# Substitutions in a minibinder against a Streptomyces DUF6302 family protein

The target is a DUF6302 family protein from Streptomyces, or possibly one domain of it.

Target sequence: MTTVRPINPYLLPARMAYDYEYFAERLADPSLLESALAVCVHRAPLLAVPVGGKRLGGYMSLDLLILAEKTRSLLAGRDGFPNVRVRPSPYRDTCHVVEWGGQPPVCDYADAARGQFYGYSEAAILRFFSGQGPPTPSSTAGQLSPTMP

Starting binder: MSRRERRRLKRRIERLRRELEAYRDDPPDDNPVAGAAYDSDVIDEASDLELLLIARFLRHQLKEARHRFGR

Predicted structure:
């Protein structure tokens, strides 16, 4: 008798999530992690970060539709997870998406807009683009502020 | 499954993990790939059914990453 619950997602504390540090380093407001949850699927605890402040939505990708629907049920009704919904994969061999919050930007060329939608820090967004141009000539942060006469 | 089959499956999982590492830090994305969750302790403790599901999950993630990032 093998009692395995591989298709039944369950909740763990956020710090158990393998991707906790990924979000801790990139969120503009890491205090959102205080109300985050780990959703464990296939022995992988995946972080679910609630909306709040600059973070307008979130998602996670799951390979089985039944897992996605059960994950939606686990998150639905919780503070910070409005409008939890499943977007089925349009292909047979890619993941289904569990989404919450608003609608993310659809333009693939506007990764900064996606980073802003997910509430990532300007530093995290800029790090993605830092290899595309020469070093910035600006050296004095206070001198560029028009509010400091 | 047999011990030989189980070892073959673990090696396939490890190969999938390595292929997914190419996408680990693709910002700005809200779904970092789950390959890092599957260290050797997790894999050694997993049942045969769990290993099959892990391999499937990683394969789907790899196909999704390739579709999204064109690699």
């Amino acid at each position: 008798m093998t009692t395995v619950r591989p298709i039944n997602p369950y909740l763990l504390p956020a710090r158990m999530a393998y991707d906790y540090e990924y979000f801790a380093e990139r969120l503009a407001d890491p205090s959102l992690l205080e109300s985050a949850l780990a959703v464990c699927v296939h022995r992988a605890p995946l972080l679910a970060v609630p909306v709040g402040g600059k973070r307008l939505g979130g998602y996670m990708s799951l390979d089985l539709l039944i897992l996605a629907e059960k994950t939606r049920s686990l998150l639905a009704g919780r503070d910070g997870f409005p409008n939890v919904r499943v977007r089925p994969s349009p292909y047979r061999d890619t993941c289904h998406v569990v989404e919450w919050g608003g609608q993310p930007p659809v333009c693939d060329y506007a990764d900064a807009a996606r980073g802003q939608f997910y509430g990532y820090s300007e530093a995290a967004i800029l790090r993605f683009f830092s290899g595309q141009g020469p070093p910035t000539p600006s050296s004095t942060a206070g001198q560029l502020s028009p509010t400091m006469p | 499954m047999s011990r030989r089959e189980r070892r073959r499956l673990k090696r396939r999982i490890e190969r999938l993990r390595r292929e997914l590492e190419a996408y680990r830090d693709d910002p700005p994305d809200d779904n970092p790939v789950a390959g890092a969750a599957y260290d050797s302790d997790v894999i050694d403790e997993a049942s045969d059914l769990e290993l099959l599901l892990i391999a499937r999950f990683l394969r789907h993630q790899l196909k999704e990453a390739r579709h999204r990032f064109g690699r």

All structures and binding changes here come from a prediction model's assessment of each mutant, and none is measured.

1. The first mutant changes E to G at position 50, in the binder's third helix, where the glutamate lies against target R43 and forms a salt bridge with it. This is predicted to be damaging, so the starting design remains the incumbent. G50 has no lasting contact with the target. Losing the charge pair is the likely cause, although glycine also tends to destabilize helices.

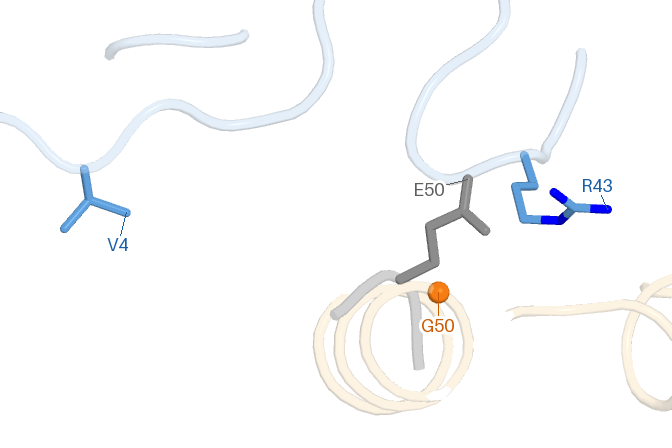
E to G at position 50 near target V4 and R43, with the old side chain in gray, the new one in orange and target residues in blue. Only one of the repeated predictions is pictured each time, with dashes for its possible hydrogen bonds; a bond that most other predictions lack is treated as absent in the text.

2. Farther along that helix, E becomes Q at position 64. The glutamate touches target T94 and hydrogen bonds to target S61 and the C95 backbone. The substitution is predicted to be advantageous and passes into the incumbent. Q64 keeps those interactions and also rests against C95, while binder Q61 gains a hydrogen bond to the target S61 backbone. A neutral amide probably suits this spot because it can both donate and accept hydrogen bonds without burying a charge.

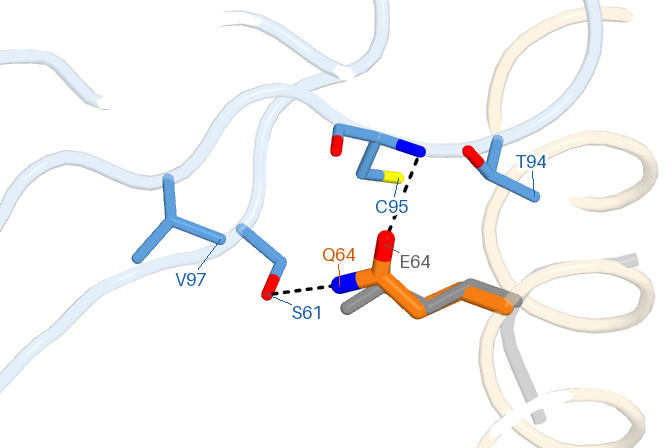
E to Q at position 64, with target S61, T94, C95 and V97.

3. This mutant combines A to K at position 36, A to Q at 46 and K to E at 63. In the binder's loops, A36 sits on target Y18 and A46 grazes target R43, while helical K63 forms a salt bridge with target D93. The set is predicted to be severely damaging and is dropped. The binder docks differently, K36 and E63 hold no consistent contact, and Q46 only brushes target I7 and R43. Repulsion between E63 and D93 may contribute, but the three effects cannot be separated.

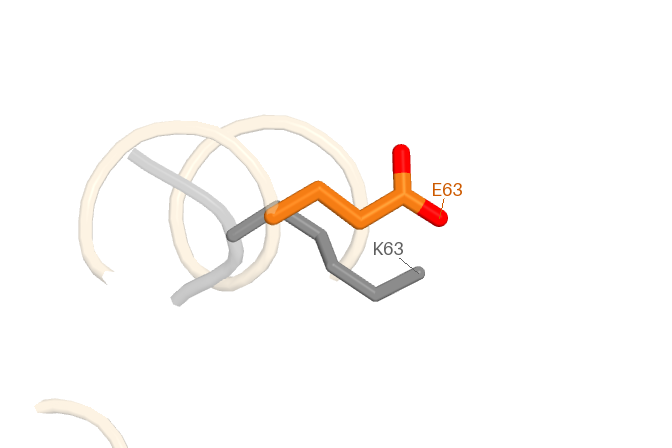
K to E at position 63, with the old binder overlaid on the new pose and no target residue near enough to draw.

4. Next comes L to E at position 49, a third-helix residue in glancing contact with target P6. The change is predicted to be tolerated, with essentially no effect, and the incumbent keeps its leucine. E49 just reaches target T3 and R5. Neither side chain engages the target much, which may explain why such different chemistries fare alike.

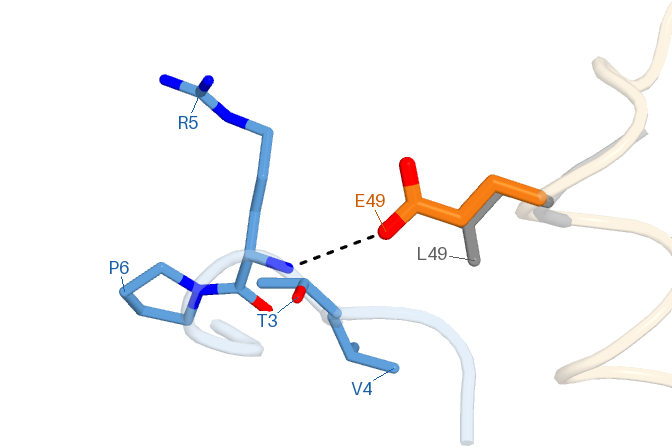
L to E at position 49, beside target T3, V4, R5 and P6.

5. Position 56, in the same helix, goes from R to K. The arginine forms a salt bridge with target D63 and a hydrogen bond to its backbone. Predicted to be damaging, the mutant is set aside. K56 preserves the salt bridge but not the backbone bond. Charge alone seems insufficient here, perhaps because arginine's broad guanidinium group offers more ways to hydrogen bond than lysine's amine.

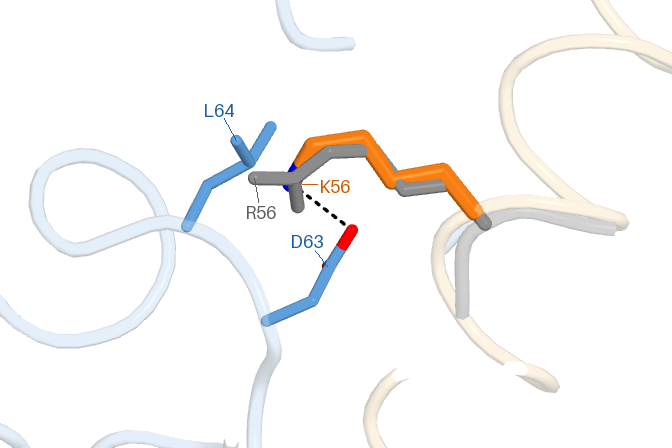
R to K at position 56, with target D63 and L64.

6. Three substitutions fall in the binder's long loop: P to H at position 27, D to L at 30 and N to Y at 31. P27 skims target F128, and N31 lies on target Y59. D30 touches target F23, Y59 and Y118, pairs with R55, and hydrogen bonds to Y120 and the Y59 backbone. Together they are predicted to be highly damaging, and the incumbent stands. The binder shifts, leaving H27 without a regular partner, L30 on target F128 and Y31 on target Y22. Leucine cannot reproduce the aspartate's polar network, a plausible cause, though it is not tested alone.

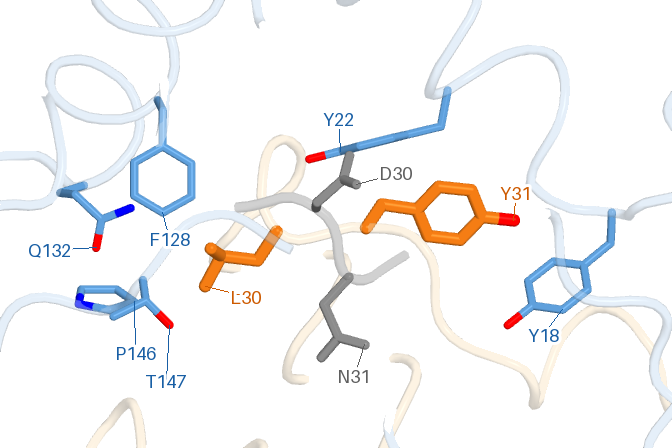
D to L at position 30 and N to Y at 31, with the old binder overlaid on the new pose and target residues including Y18, Y22 and F128.

7. Position 64 now changes from Q to K. The glutamine contacts target T94 and C95 and hydrogen bonds to target S61 and the C95 backbone. Lysine is predicted to be damaging, so Q64 stays. K64 makes only faint contact with S61 and C95, and the hydrogen bonds disappear. With glutamine ahead of both glutamate and lysine, the site appears to prefer a neutral polar group.

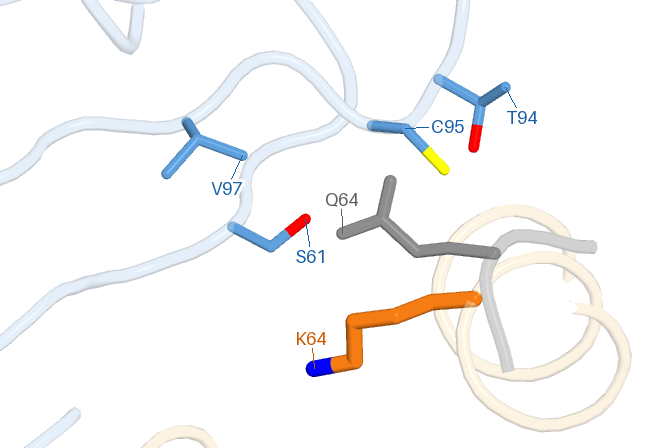
Q to K at position 64, with target S61, T94, C95 and V97.

8. In the long loop, D becomes L at position 25, where the aspartate forms a salt bridge with target R26. This single substitution is predicted to be severely damaging and is discarded. The model cannot place the binder reliably, so no new contacts can be read. The charge pair may help hold this end of the loop on the target, something leucine cannot do.

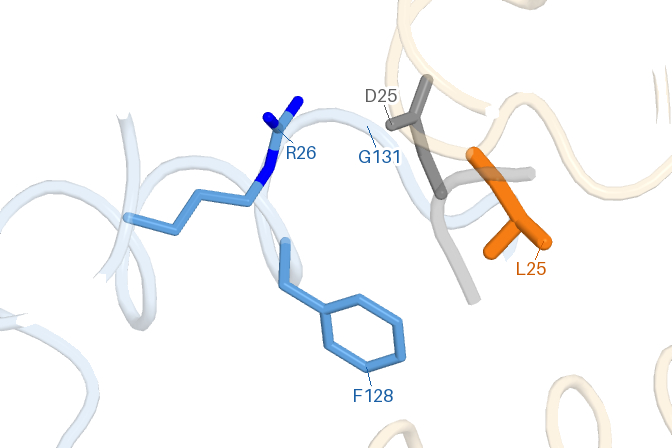
D to L at position 25, with target R26, F128 and G131.

9. The third helix receives E to Y at position 50, K to R at 63 and R to M at 68. E50 and K63 form salt bridges with target R43 and D93, respectively, and R68 lies against target Y59 and hydrogen bonds to it. The combination is predicted to be very damaging, leaving the incumbent in place. No dependable binding arrangement emerges. Removing the acid at 50 is already costly in mutant 1, but either other change could add to the loss.

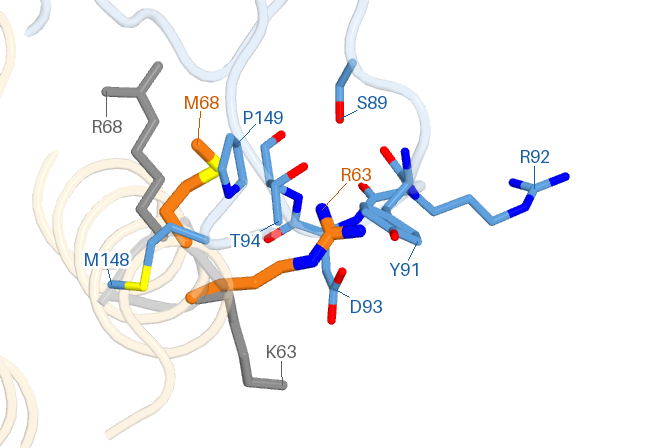
R to M at position 68 and K to R at 63, overlaid on the earlier design's pose, with target residues including Y91, R92, D93 and T94.

10. Here the substitutions are A to W at position 36, K to Q at 63 and R to M at 68. The old residues contact target Y18, D93 and Y59, respectively. The mutant is predicted to be strongly damaging and is not kept. W36 hardly reaches Y18 despite its size, Q63 touches target T94, and M68 rests on target Y109. Trading a salt bridge and a hydrogen bond for simple packing may be the problem, though no one substitution can be blamed.

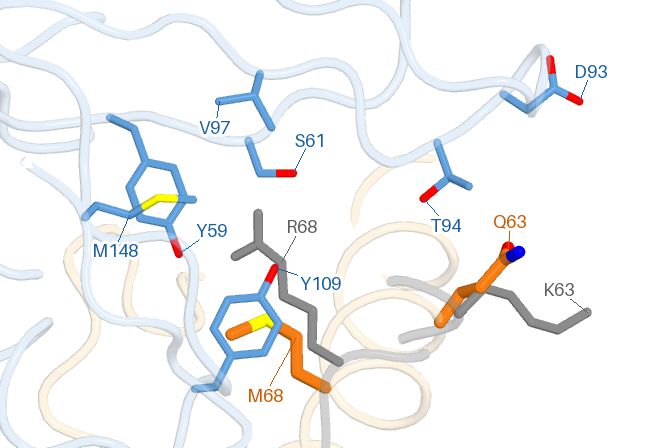
R to M at position 68 and K to Q at 63, with target residues including Y59, D93, T94 and Y109.

11. This mutant carries D to E at position 25, A to L at 34 and I to F at 54. In the loop, D25 pairs with target R26 and the A34 backbone hydrogen bonds to target Y18, while helical I54 leans on target H42. The trio is predicted to be severely damaging, and the incumbent is unchanged. The binder's placement becomes uncertain. Each new side chain is larger, so crowding is possible, but there are no reliable contacts to confirm it.

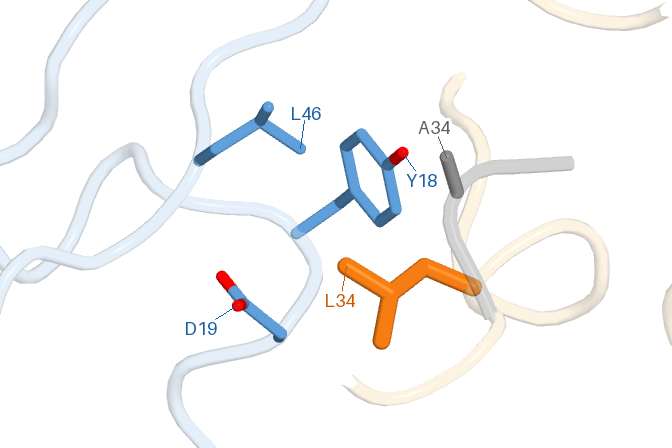
A to L at position 34, with target Y18, D19 and L46.

12. The long loop changes from D to A at position 26, P to F at 28 and A to V at 34. D26 grazes target F128, P28 sits against target G115, Y120 and F128, and the A34 backbone bonds to target Y18. This set is predicted to be advantageous, and all three enter the incumbent. The backbones of A26 and F28 hydrogen bond to target Y22 and Y120, respectively, F28 lies against target Y109, and V34 rests on Y18. Added nonpolar surface probably suits this aromatic-rich region, although the credit belongs to the set.

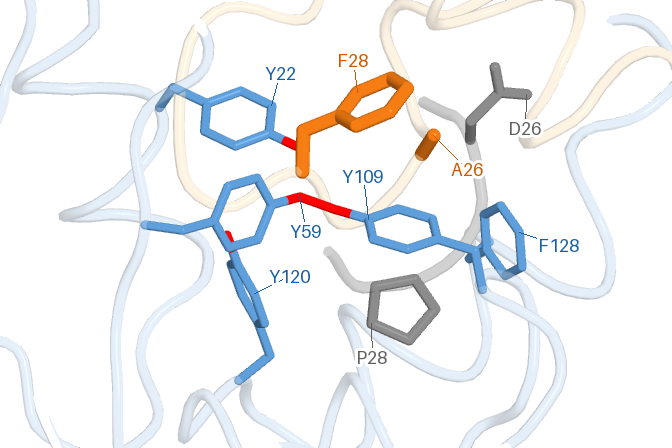
P to F at position 28 and D to A at 26, with the old binder overlaid on the new pose and target Y22, Y59, Y109, Y120 and F128.

13. Next are Y to R at position 38, L to F at 53 and H to S at 60. Loop residue Y38 covers target H42, R43 and A44 and hydrogen bonds to the H42 backbone. In the third helix, L53 touches target P6 and H42, while H60 contacts target D63, D93 and T94 and bonds to the T94 backbone. The result is predicted to be highly damaging and is rejected. No trustworthy complex is found. An arginine beside target R43 and a much shorter residue at 60 are both possible, unproven causes.

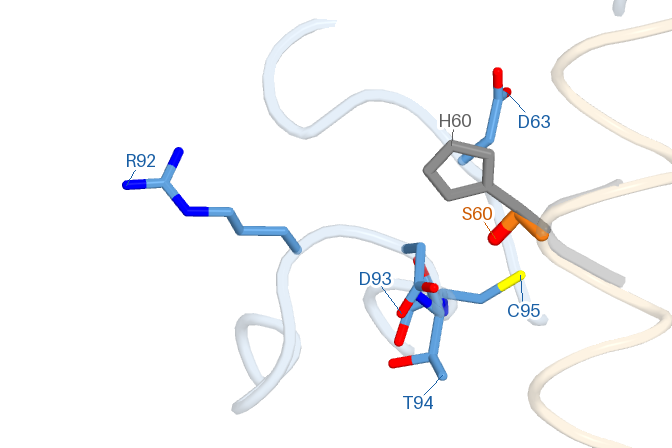
H to S at position 60, overlaid on the earlier design's pose, with target D63, R92, D93, T94 and C95.

14. This mutant has V to K at position 34, R to E at 56 and R to Y at 68. V34 rests on target Y18, R56 pairs with target D63, and R68 hydrogen bonds to target Y59 and Y109, close to the like charge of target R87. Predicted to be severely damaging, it does not replace the incumbent. The binder shifts, with K34 on target L46, Y68 on target R114 and E56 scarcely meeting D63. Putting an acid opposite D63 is a likely contributor, consistent with this position's sensitivity in mutant 5.

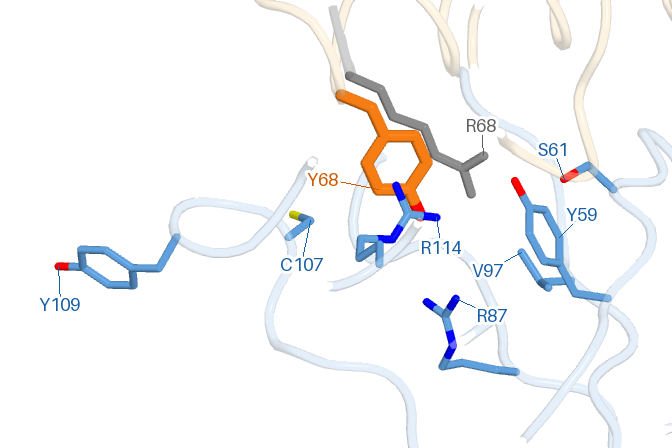
R to Y at position 68, with target residues including Y59, R87, Y109 and R114.

15. The substitutions are V to G at position 33, L to E at 49 and H to K at 60. Loop residue V33 skims target Y18, L49 has no regular partner, and H60 contacts target D63, D93 and T94, bonding to the T94 backbone. The combination is predicted to be advantageous and becomes the incumbent. G33 still only skims Y18, E49 touches target V4, and K60 lies against D63 and T94. K60 hydrogen bonds to the D63 backbone as binder R56 loses that bond, and binder N31 gains bonds to target D19 and the L47 backbone. Lysine may suit its acidic surroundings, and glycine may let the loop settle. E49 alone makes no difference in mutant 4, but neither of its companions is isolated.

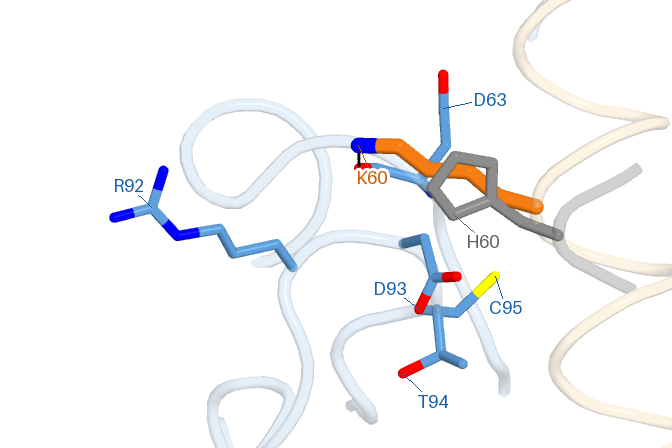
H to K at position 60, with target D63, R92, D93, T94 and C95.

16. This mutant changes P to V at position 27, P to Q at 32 and Q to E at 64. P27 touches target A110 and F128, P32 lies on target Y22 with a backbone bond to target Y18, and Q64 contacts target T94 and C95, bonding to the C95 backbone. The set is predicted to be damaging and is left out. The V27 backbone bonds to Y22, Q32 makes no lasting contact, and E64 keeps only its contact with T94. Reversing the gain of mutant 2 probably costs something, and removing the prolines may loosen the loop.

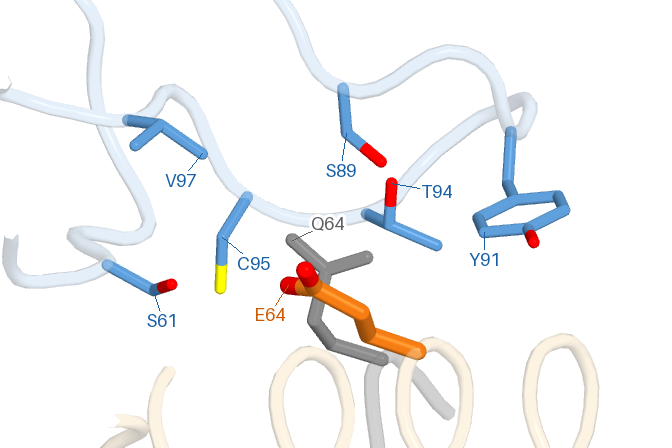
Q to E at position 64, with target residues including S61, T94 and C95.

The best design is mutant 15, which also carries the substitutions of mutants 2 and 12. It is predicted to bind far better than the starting design, with a confidently modelled interface.

Final binder: MSRRERRRLKRRIERLRRELEAYRDAPFDDNPGVGAAYDSDVIDEASDEELLLIARFLRKQLKQARHRFGR

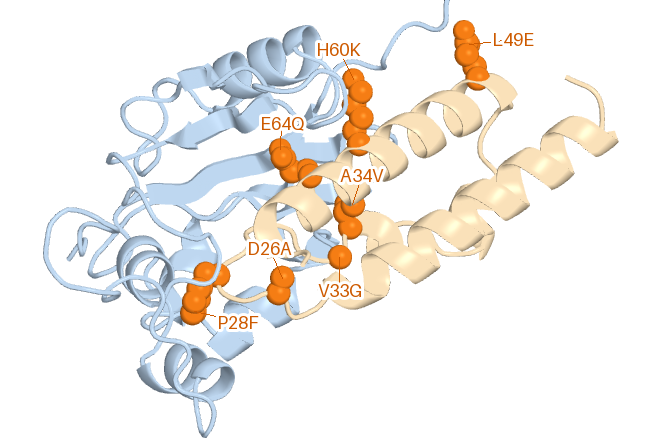
The final complex, with the target in pale blue, the binder in pale orange and side chains that differ from the start as orange spheres.

For this target, the predictions favor a binder that grips with both its long loop and its third helix. In the loop, they favor aspartate at 25 opposite target R26, and retain D30 bonded to target R55, Y59 and Y120. F28 ends up nestled among target residues including A110, G115, Y120, I125, F128 and F129. Compact P32, V34, A36 and A37 line target Y22 and Y18, N31 bonds to target D19, and Y38 covers target H42 to A44. Apart from position 25, these loop preferences rest on combined substitutions or on contacts alone.

In the helix, single substitutions support glutamate at 50 for target R43, arginine at 56 and a neutral amide at 64 beside target T94 and C95. R56 is tested only while it faces target D63, and it is not among the final design's main contacts. Lysines at 60 and 63, near target D63 and D93, and arginine at 68 have less direct support, while position 49 accepts leucine or glutamate. The predictions argue against removing the acids at 25 and 50 or placing a charge at 64. More tentatively, they disfavor acids facing target D63 or D93, large residues at 34 and 36, and replacing D30 or the prolines at 27 and 32.